Student: A methionine at the end of a helix, just before a loop, marks this site on a carboxymuconolactone decarboxylase-like domain-containing protein from Bacillota.

The target sequence is: MEDVESILDYYKNELKWNPPFAEILSKYSPNGLKGYLVMRESIQKGHLPKKTSELIFTILDSLDDEASGARAHAVAAVEAGLTMEELVEAFVIVTIVKGVNVLCKTGVQAIEAAEKKYKEMGLTDENKLS

The starting minibinder, 84 residues long, is: SWNLTPKEKEEAARLERLIAKYMERTRDLAKKGIEAGDPKALGLVSKAEKALVKIAKDNASESPVTVLRQQAFKAYNIADDYAN

The predicted pose of the binder on its target:
Amino acid sequence: MEDVESILDYYKNELKWNPPFAEILSKYSPNGLKGYLVMRESIQKGHLPKKTSELIFTILDSLDDEASGARAHAVAAVEAGLTMEELVEAFVIVTIVKGVNVLCKTGVQAIEAAEKKYKEMGLTDENKLS
Amino acid sequence: SWNLTPKEKEEAARLERLIAKYMERTRDLAKKGIEAGDPKALGLVSKAEKALVKIAKDNASESPVTVLRQQAFKAYNIADDYAN
């Protein structure tokens, strides 16, 4: 198993992942960070398709009103093949169970970020889907 | 193999054209970058080709349309990231 410093360098430099909480953990609880990264790796190598795990992350961040994370995970979900219909249907499920406010606040931002990503791809091809 | 509906076959064809378009953009960017002496351009096409193969390999159990969608986004992102 790679040491924490090597793992952090990979996430920071190759994956462009350097959130403040990871820096704090590396400093004061390096074993805690190592455990967190092992959990993350278990999802990357897990049974769920990536589009599904990213959708779950989108929903969980939306429930916590974490707009930045929700937007990032929604983009990752569509990049992994999730359709806009599937993304919006997931928020309909949230609305049925938790109420419309999740969709109204953070959900629309996540959906708009994903839609922007689809439009960027289509905006560079005027004959897309022809 | 998968039994794609006519609508799914149509979408797959569109995604294949998008992949081809963004791979061609990547080749043009790499050519210009190499001519300009940019060391990041030297492996750009190979990076993109390997990424598309890896997506197909890692997602072999997914529908072909889902895999093509992932590949199209990846090809777009590699070209866009280099250009910007």

How do they meet?

Tutor: That methionine is the target's Met121, and the binder surrounds it with Tyr22 from helix 1 and Phe73 and Tyr76 from helix 3. Helix 3 also lies against the target's Glu79, Ala80 and Gly81, while a binder loop reaches the target's Pro49. All the structures, and every gain, loss or tie, are computed rather than measured. We compare each variant with the current lead, initially the starting design.

Student: Judge the Tyr76→Arg variant: does predicted binding drop?

Tutor: Yes, it drops steeply. Tyr76 rests against the target's Glu120 and Met121, and with arginine no reliable complex emerges. Although arginine could in principle pair with glutamate, an aromatic face against the methionine appears to matter more.

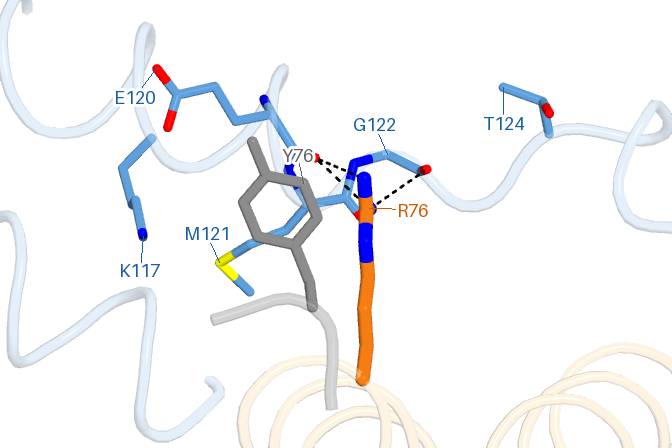
Tyr76→Arg near target Glu120 and Met121, with the old side chain gray, the new one orange and target residues blue. Dashes in these pictures mark polar contacts in a single prediction; the discussion ignores those that don't recur across predictions.

Student: Where does Arg14→His with Phe73→Leu stand relative to the current lead?

Tutor: Far behind in the predictions. Arg14, in helix 1, has no steady partner here, whereas Phe73 nestles among the target's Val78, Glu79, Lys117, Tyr118 and Met121. The variant cannot be placed with confidence. Leucine may fit that patch poorly, but the two replacements cannot be separated.

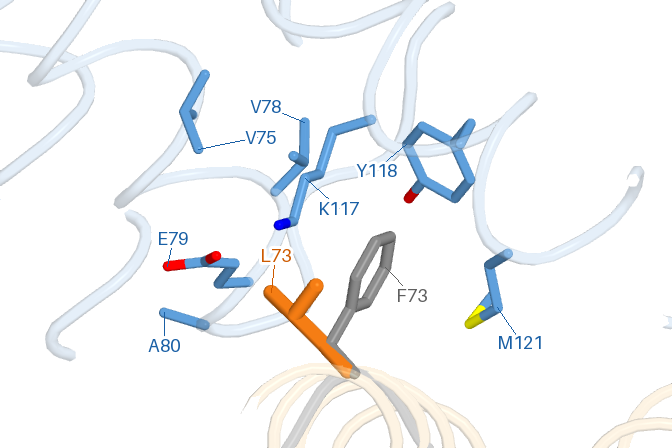
Phe73→Leu, overlaid on the earlier pose, near target Val78, Tyr118 and Met121.

Student: Does Gln70→Lys undermine what the current lead does well?

Tutor: Yes, it undermines predicted binding. Gln70, in helix 3, touches the target's Ala80, and lysine leaves the binder's position uncertain. A positive charge may be unwelcome near the target's Lys50 and Lys51.

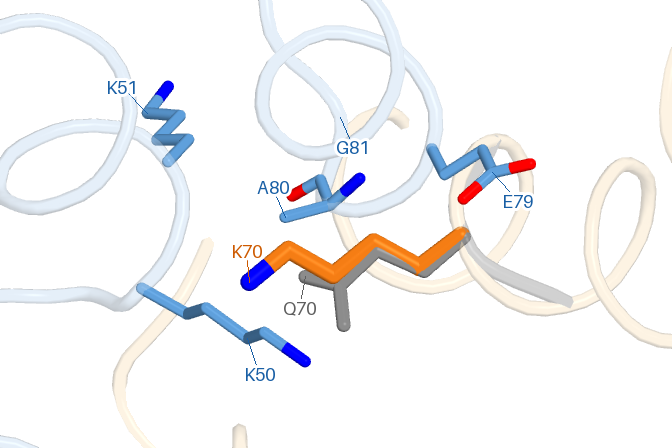
Gln70→Lys, overlaid on the earlier pose, near target Lys50, Lys51 and Ala80.

Student: Evaluate Gln70→Met: better binder, worse binder, or equivalent?

Tutor: About equivalent, as modelled. Methionine leans on the target's Ala80 as glutamine does, plausibly because both are flexible and similar in length. The current lead keeps Gln70.

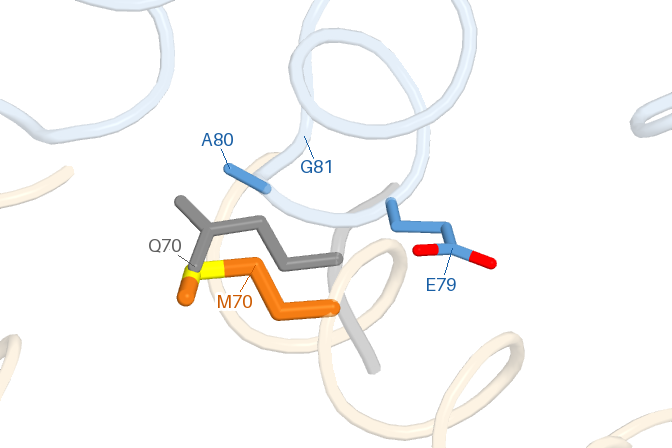
Gln70→Met beside target Glu79, Ala80 and Gly81.

Student: Judge Arg69→Glu with Asn77→His: does binding drop?

Tutor: Yes, the predicted fall is large. On helix 3, Arg69 hydrogen-bonds to the target's Gly81 backbone and touches its Tyr118, while Asn77 hydrogen-bonds to its Glu79 and Lys117. No convincing arrangement survives. Glutamate cannot donate that backbone bond, and histidine may misplace the others, so either could be responsible.

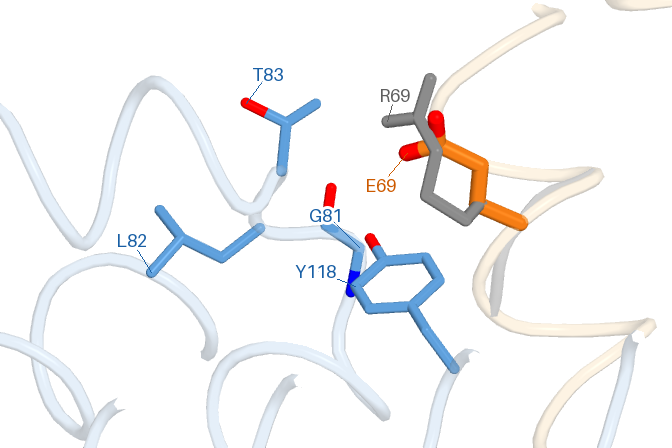
Arg69→Glu, overlaid on the earlier pose, near target Gly81 and Tyr118.

Student: Where does Ser63→Asp stand against the current lead?

Tutor: Ahead, by prediction. This loop serine has no steady target contact, but aspartate forms a salt bridge with the target's Lys51. The binder's Gln70 also gains a hydrogen bond to the target's Ala80 backbone. Pairing opposite charges probably helps settle this edge of the interface, and Asp63 is carried forward.

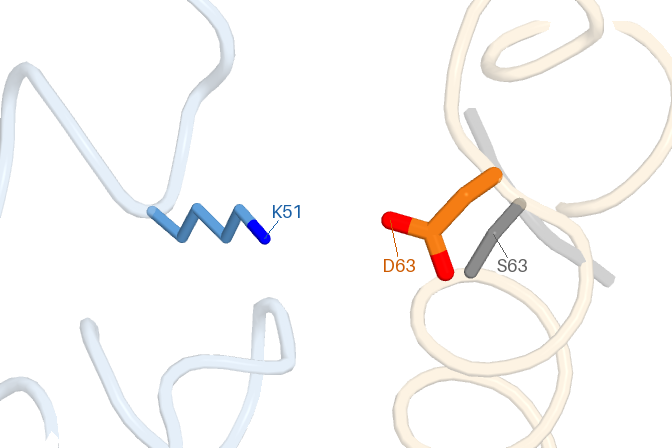
Ser63→Asp beside target Lys51.

Student: Does Asp63→Arg undermine the current lead?

Tutor: Yes, predicted binding suffers badly. The acidic partner for the target's Lys51 is gone, and no dependable complex remains. Arginine puts a positive charge by that lysine, so repulsion is a likely cause.

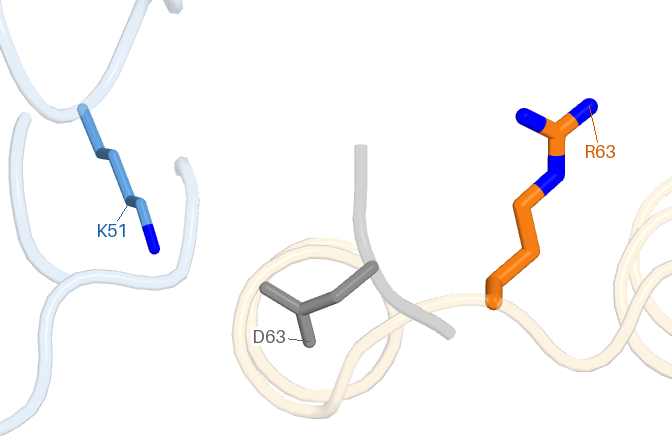
Asp63→Arg, overlaid on the earlier pose, beside target Lys51.

Student: Evaluate Gln70→Arg: better, worse, or equivalent?

Tutor: A worse predicted binder. Arginine still touches the target's Ala80 and reaches its Lys50, but gives up glutamine's backbone hydrogen bond. Extra contact with a like-charged residue seems a poor exchange.

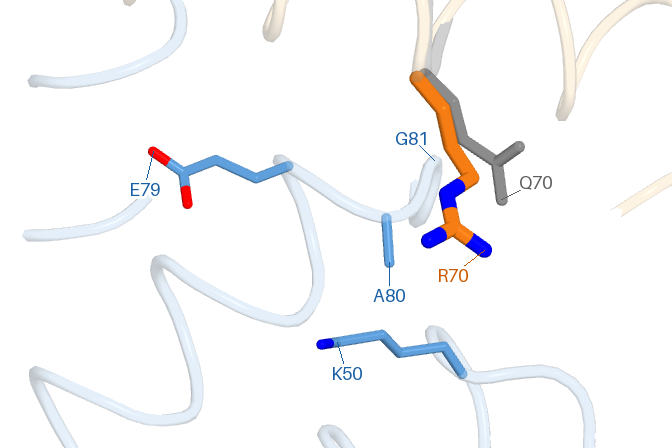
Gln70→Arg near target Lys50 and Ala80.

Student: Judge Phe73→Asp: does binding drop?

Tutor: Yes, it is expected to plunge. The ring's contacts, including the target's Val78, Tyr118 and Met121, give way to an unresolved interface. Burying a charge against that largely nonpolar patch, next to the target's Glu79, is probably costly.

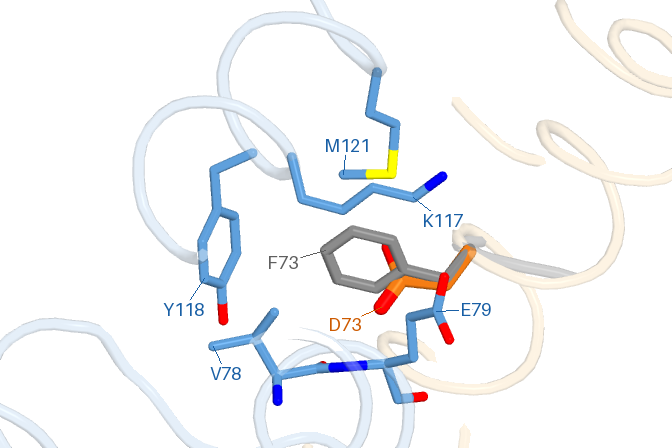
Phe73→Asp, overlaid on the earlier pose, near target Glu79, Tyr118 and Met121.

Student: Where does Val53→Ile stand?

Tutor: Roughly level with the current lead in predicted binding. The position lies in helix 2, and neither side chain steadily touches the target, which may explain the indifference. Val53 stays.

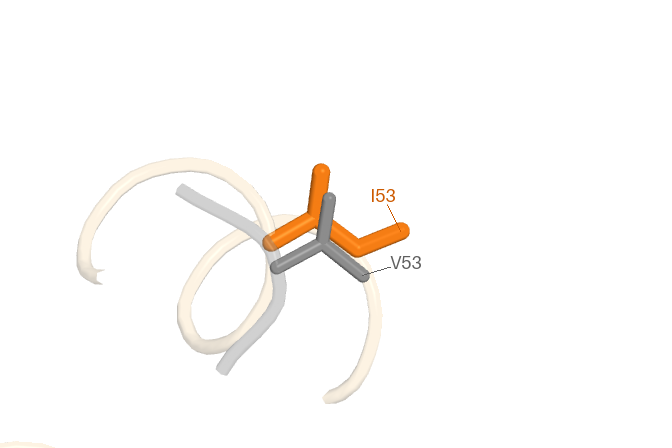
Val53→Ile, with no target residue close enough to draw.

Student: Does Gln70→Leu undermine what already works?

Tutor: Yes, severely, according to the prediction. Leucine cannot make glutamine's hydrogen bond to the target's Ala80, and the binder finds no clear placement. Methionine was tolerated before that bond appeared, so leucine's shorter, branched shape may matter as well as lost polarity.

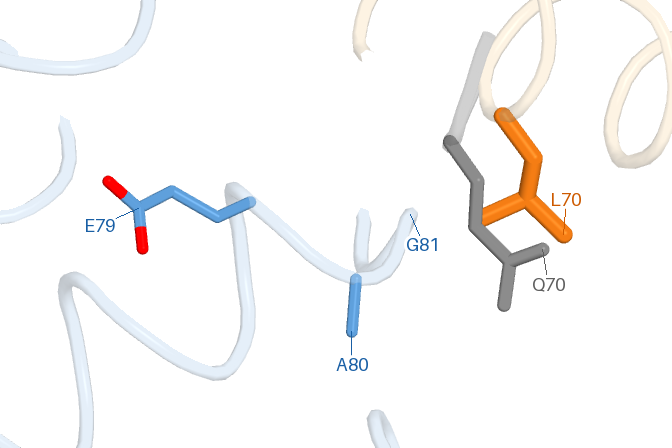
Gln70→Leu beside target Glu79, Ala80 and Gly81.

Student: Evaluate Phe73→Ala: better, worse, or equivalent?

Tutor: A better predicted binder, and it becomes the current lead. Alanine retains only the contacts with the target's Glu79 and Met121, but helix 1 gains others: Arg14 hydrogen-bonds to the target's Gly122 backbone, and Leu18 settles against that glycine. The binder's Glu11 also comes near the target's like-charged Asp125. Removing the ring may let the binder seat differently, with gains that outweigh that repulsion.

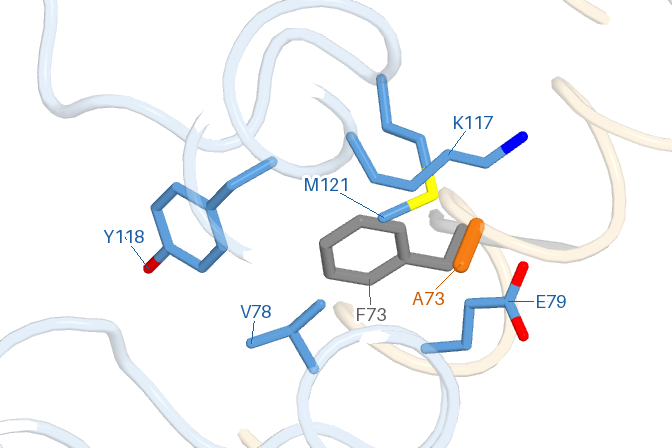
Phe73→Ala near target Glu79, Tyr118 and Met121.

Student: Judge Arg14→Met with Gln70→Arg: does binding drop?

Tutor: Yes, computed binding falls sharply. Arg14 now hydrogen-bonds to the target's backbone at Gly122, Leu123 and Thr124, which methionine's side chain cannot do, and Gln70 bonds to its Ala80. The variant has no trustworthy bound arrangement. Gln70→Arg was harmful alone, so the methionine's share is unclear.

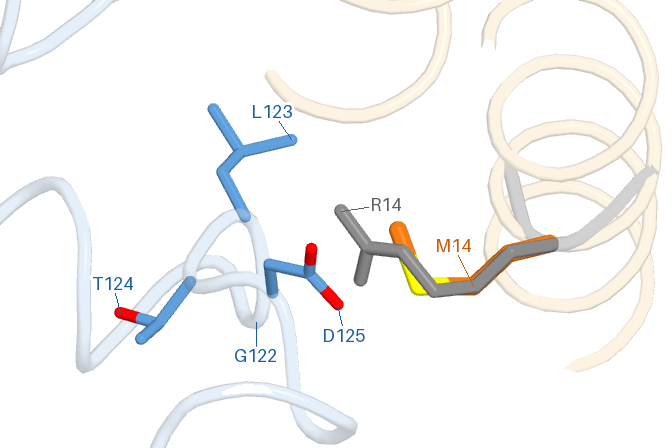
Arg14→Met, overlaid on the earlier pose, near target Gly122, Leu123 and Thr124.

Student: Where does Arg14→Val with Arg69→Met stand?

Tutor: Far behind the current lead, as computed. Valine cannot reproduce Arg14's bonds to the target loop, and methionine removes the charge from a side chain lying against the target's Gly81 and Thr83. How the partners would meet becomes uncertain, and either replacement could contribute.

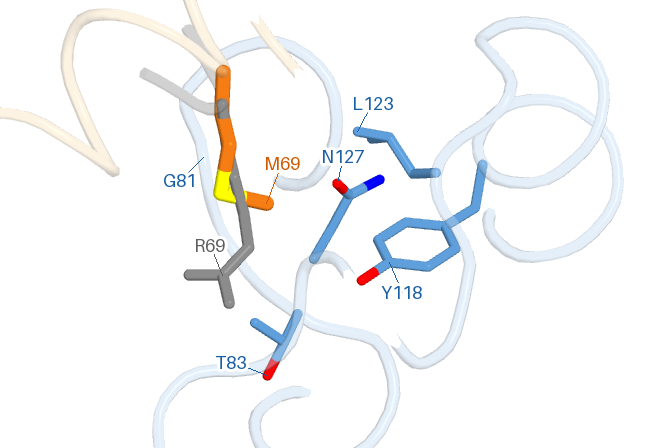
Arg69→Met near target Gly81, Thr83 and Leu123.

Student: Does Thr66→Pro undermine the current lead?

Tutor: Yes, it weakens predicted binding. Thr66, early in helix 3, hydrogen-bonds to the target's Lys51 and sits against its Gly81; proline only grazes them. The binder's Gln70 also loses its backbone bond. Its Arg69 gains a bond to the target's Gly81 backbone and contact with Leu123, but that apparently cannot make up for the missing hydroxyl and looser fit.

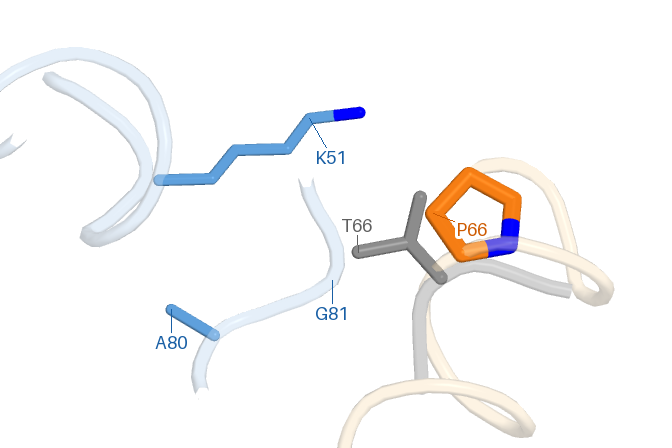
Thr66→Pro beside target Lys51, Ala80 and Gly81.

Student: Evaluate Arg14→Lys with Glu62→Tyr: better, worse, or equivalent?

Tutor: A far worse binder in the model. Lysine loses Arg14's backbone bonds and merely brushes the target's Asp125, and the binder's Gln70 loses its hydrogen bond too. In the binder loop, tyrosine touches the target's Pro49 as glutamate does. This suggests that charge alone cannot replace arginine's broad hydrogen-bonding head, though tyrosine may share the blame.

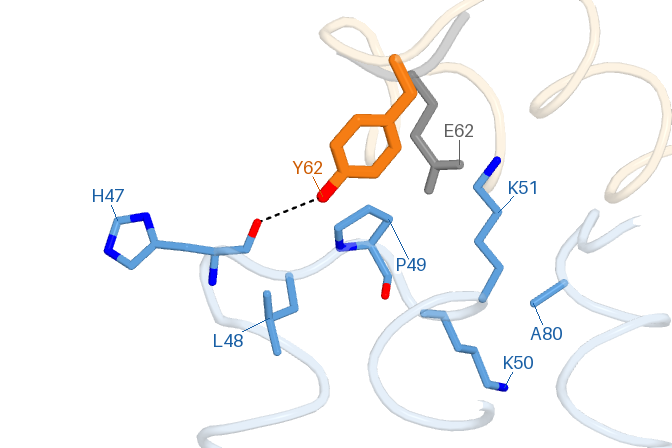
Glu62→Tyr near target Pro49, Lys50 and Lys51.

Student: Judge Ala73→Lys: does binding drop?

Tutor: Yes, the predicted loss is large. Alanine fits against the target's Glu79 and Met121, whereas lysine yields no credible complex. A long, charged side chain probably crowds this spot, despite the nearby glutamate.

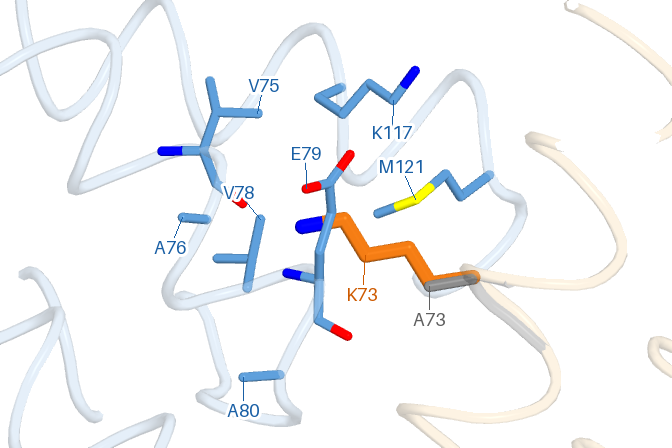
Ala73→Lys, overlaid on the earlier pose, near target Glu79, Lys117 and Met121.

Student: Where does Leu18→Asn stand?

Tutor: Far behind in predicted binding. Leu18, on helix 1, covers the target's Gly122, and with asparagine the binder's placement is doubtful. Glycine leaves backbone exposed, which a nonpolar side chain may cover better than a polar amide.

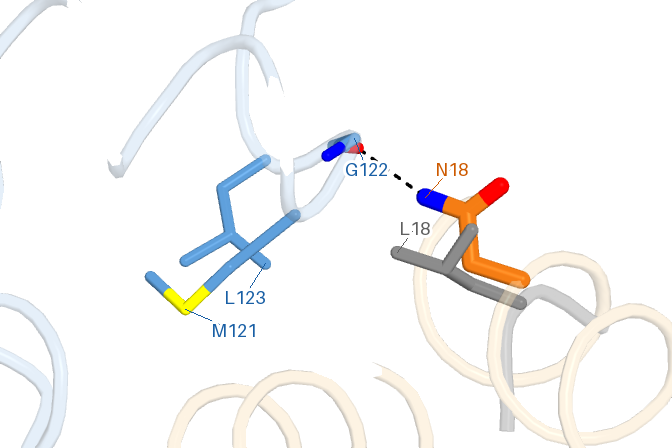
Leu18→Asn beside target Met121, Gly122 and Leu123.

Student: Does Tyr22→His with Glu62→Val undermine the current lead?

Tutor: No, it is predicted to build on it, and both replacements are kept. Histidine preserves the hydrogen bond to the target's Met121 backbone without tyrosine's packing, and valine maintains contact with its Pro49. The binder's Arg14 gains a salt bridge with the target's Asp125, and Leu18 reaches the target's Leu123. Meanwhile, the bonds from Arg14 to target Gly122 and from Gln70 to target Ala80 disappear. The new contacts may outweigh those losses, but neither replacement can be credited alone.

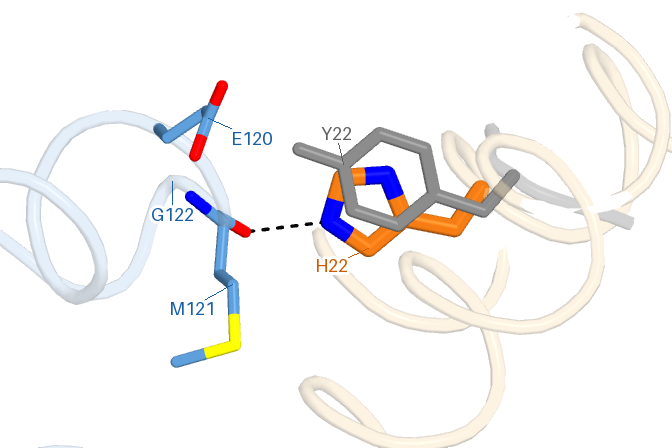
Tyr22→His beside target Glu120, Met121 and Gly122.

Student: Which design is best overall?

Tutor: That one, carrying Tyr22→His, Glu62→Val, Ser63→Asp and Phe73→Ala. It is predicted to bind far better than the start, with a confidently modelled interface.

Its sequence is: SWNLTPKEKEEAARLERLIAKHMERTRDLAKKGIEAGDPKALGLVSKAEKALVKIAKDNASVDPVTVLRQQAAKAYNIADDYAN

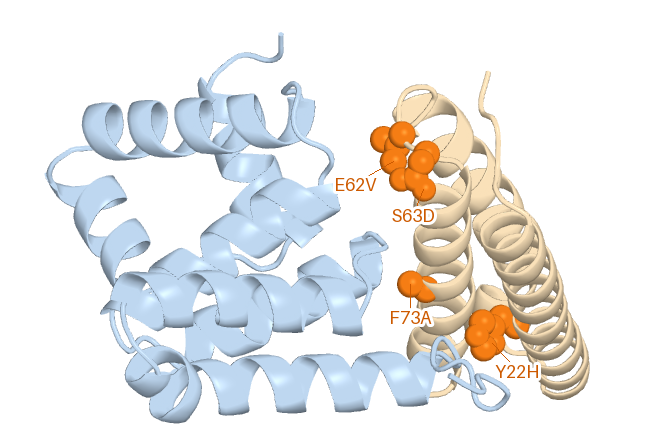
The final complex, with the target pale blue, the binder pale orange and side chains that differ from the start as orange spheres.

Student: What does this target want from a binder?

Tutor: Along the target's stretch from Met121 to Asp125, the predictions favor a helix 1 with arginine at 14 for backbone bonds and a salt bridge, nonpolar leucine at 18, and a hydrogen-bonding ring at 22.

On helix 3, they favor aromatic Tyr76 and small Ala73 against the target's Met121, Thr66 with its hydroxyl toward the target's Lys51, and a flexible, uncharged residue such as glutamine at 70. The binder's Arg69 and Asn77 look worth keeping, although they were only changed in paired replacements. In the binder loop, valine is accommodated at 62 and aspartate is preferred at 63, even though its salt bridge is not among the final design's steady contacts.

The predictions disfavor positive charge at binder positions 63, 70 and 76, either charge at 73, leucine at 70, proline at 66 and asparagine at 18. They also favor judging the whole interface: at 73, a smaller side chain that touches less of the target comes with new contacts elsewhere and better predicted binding.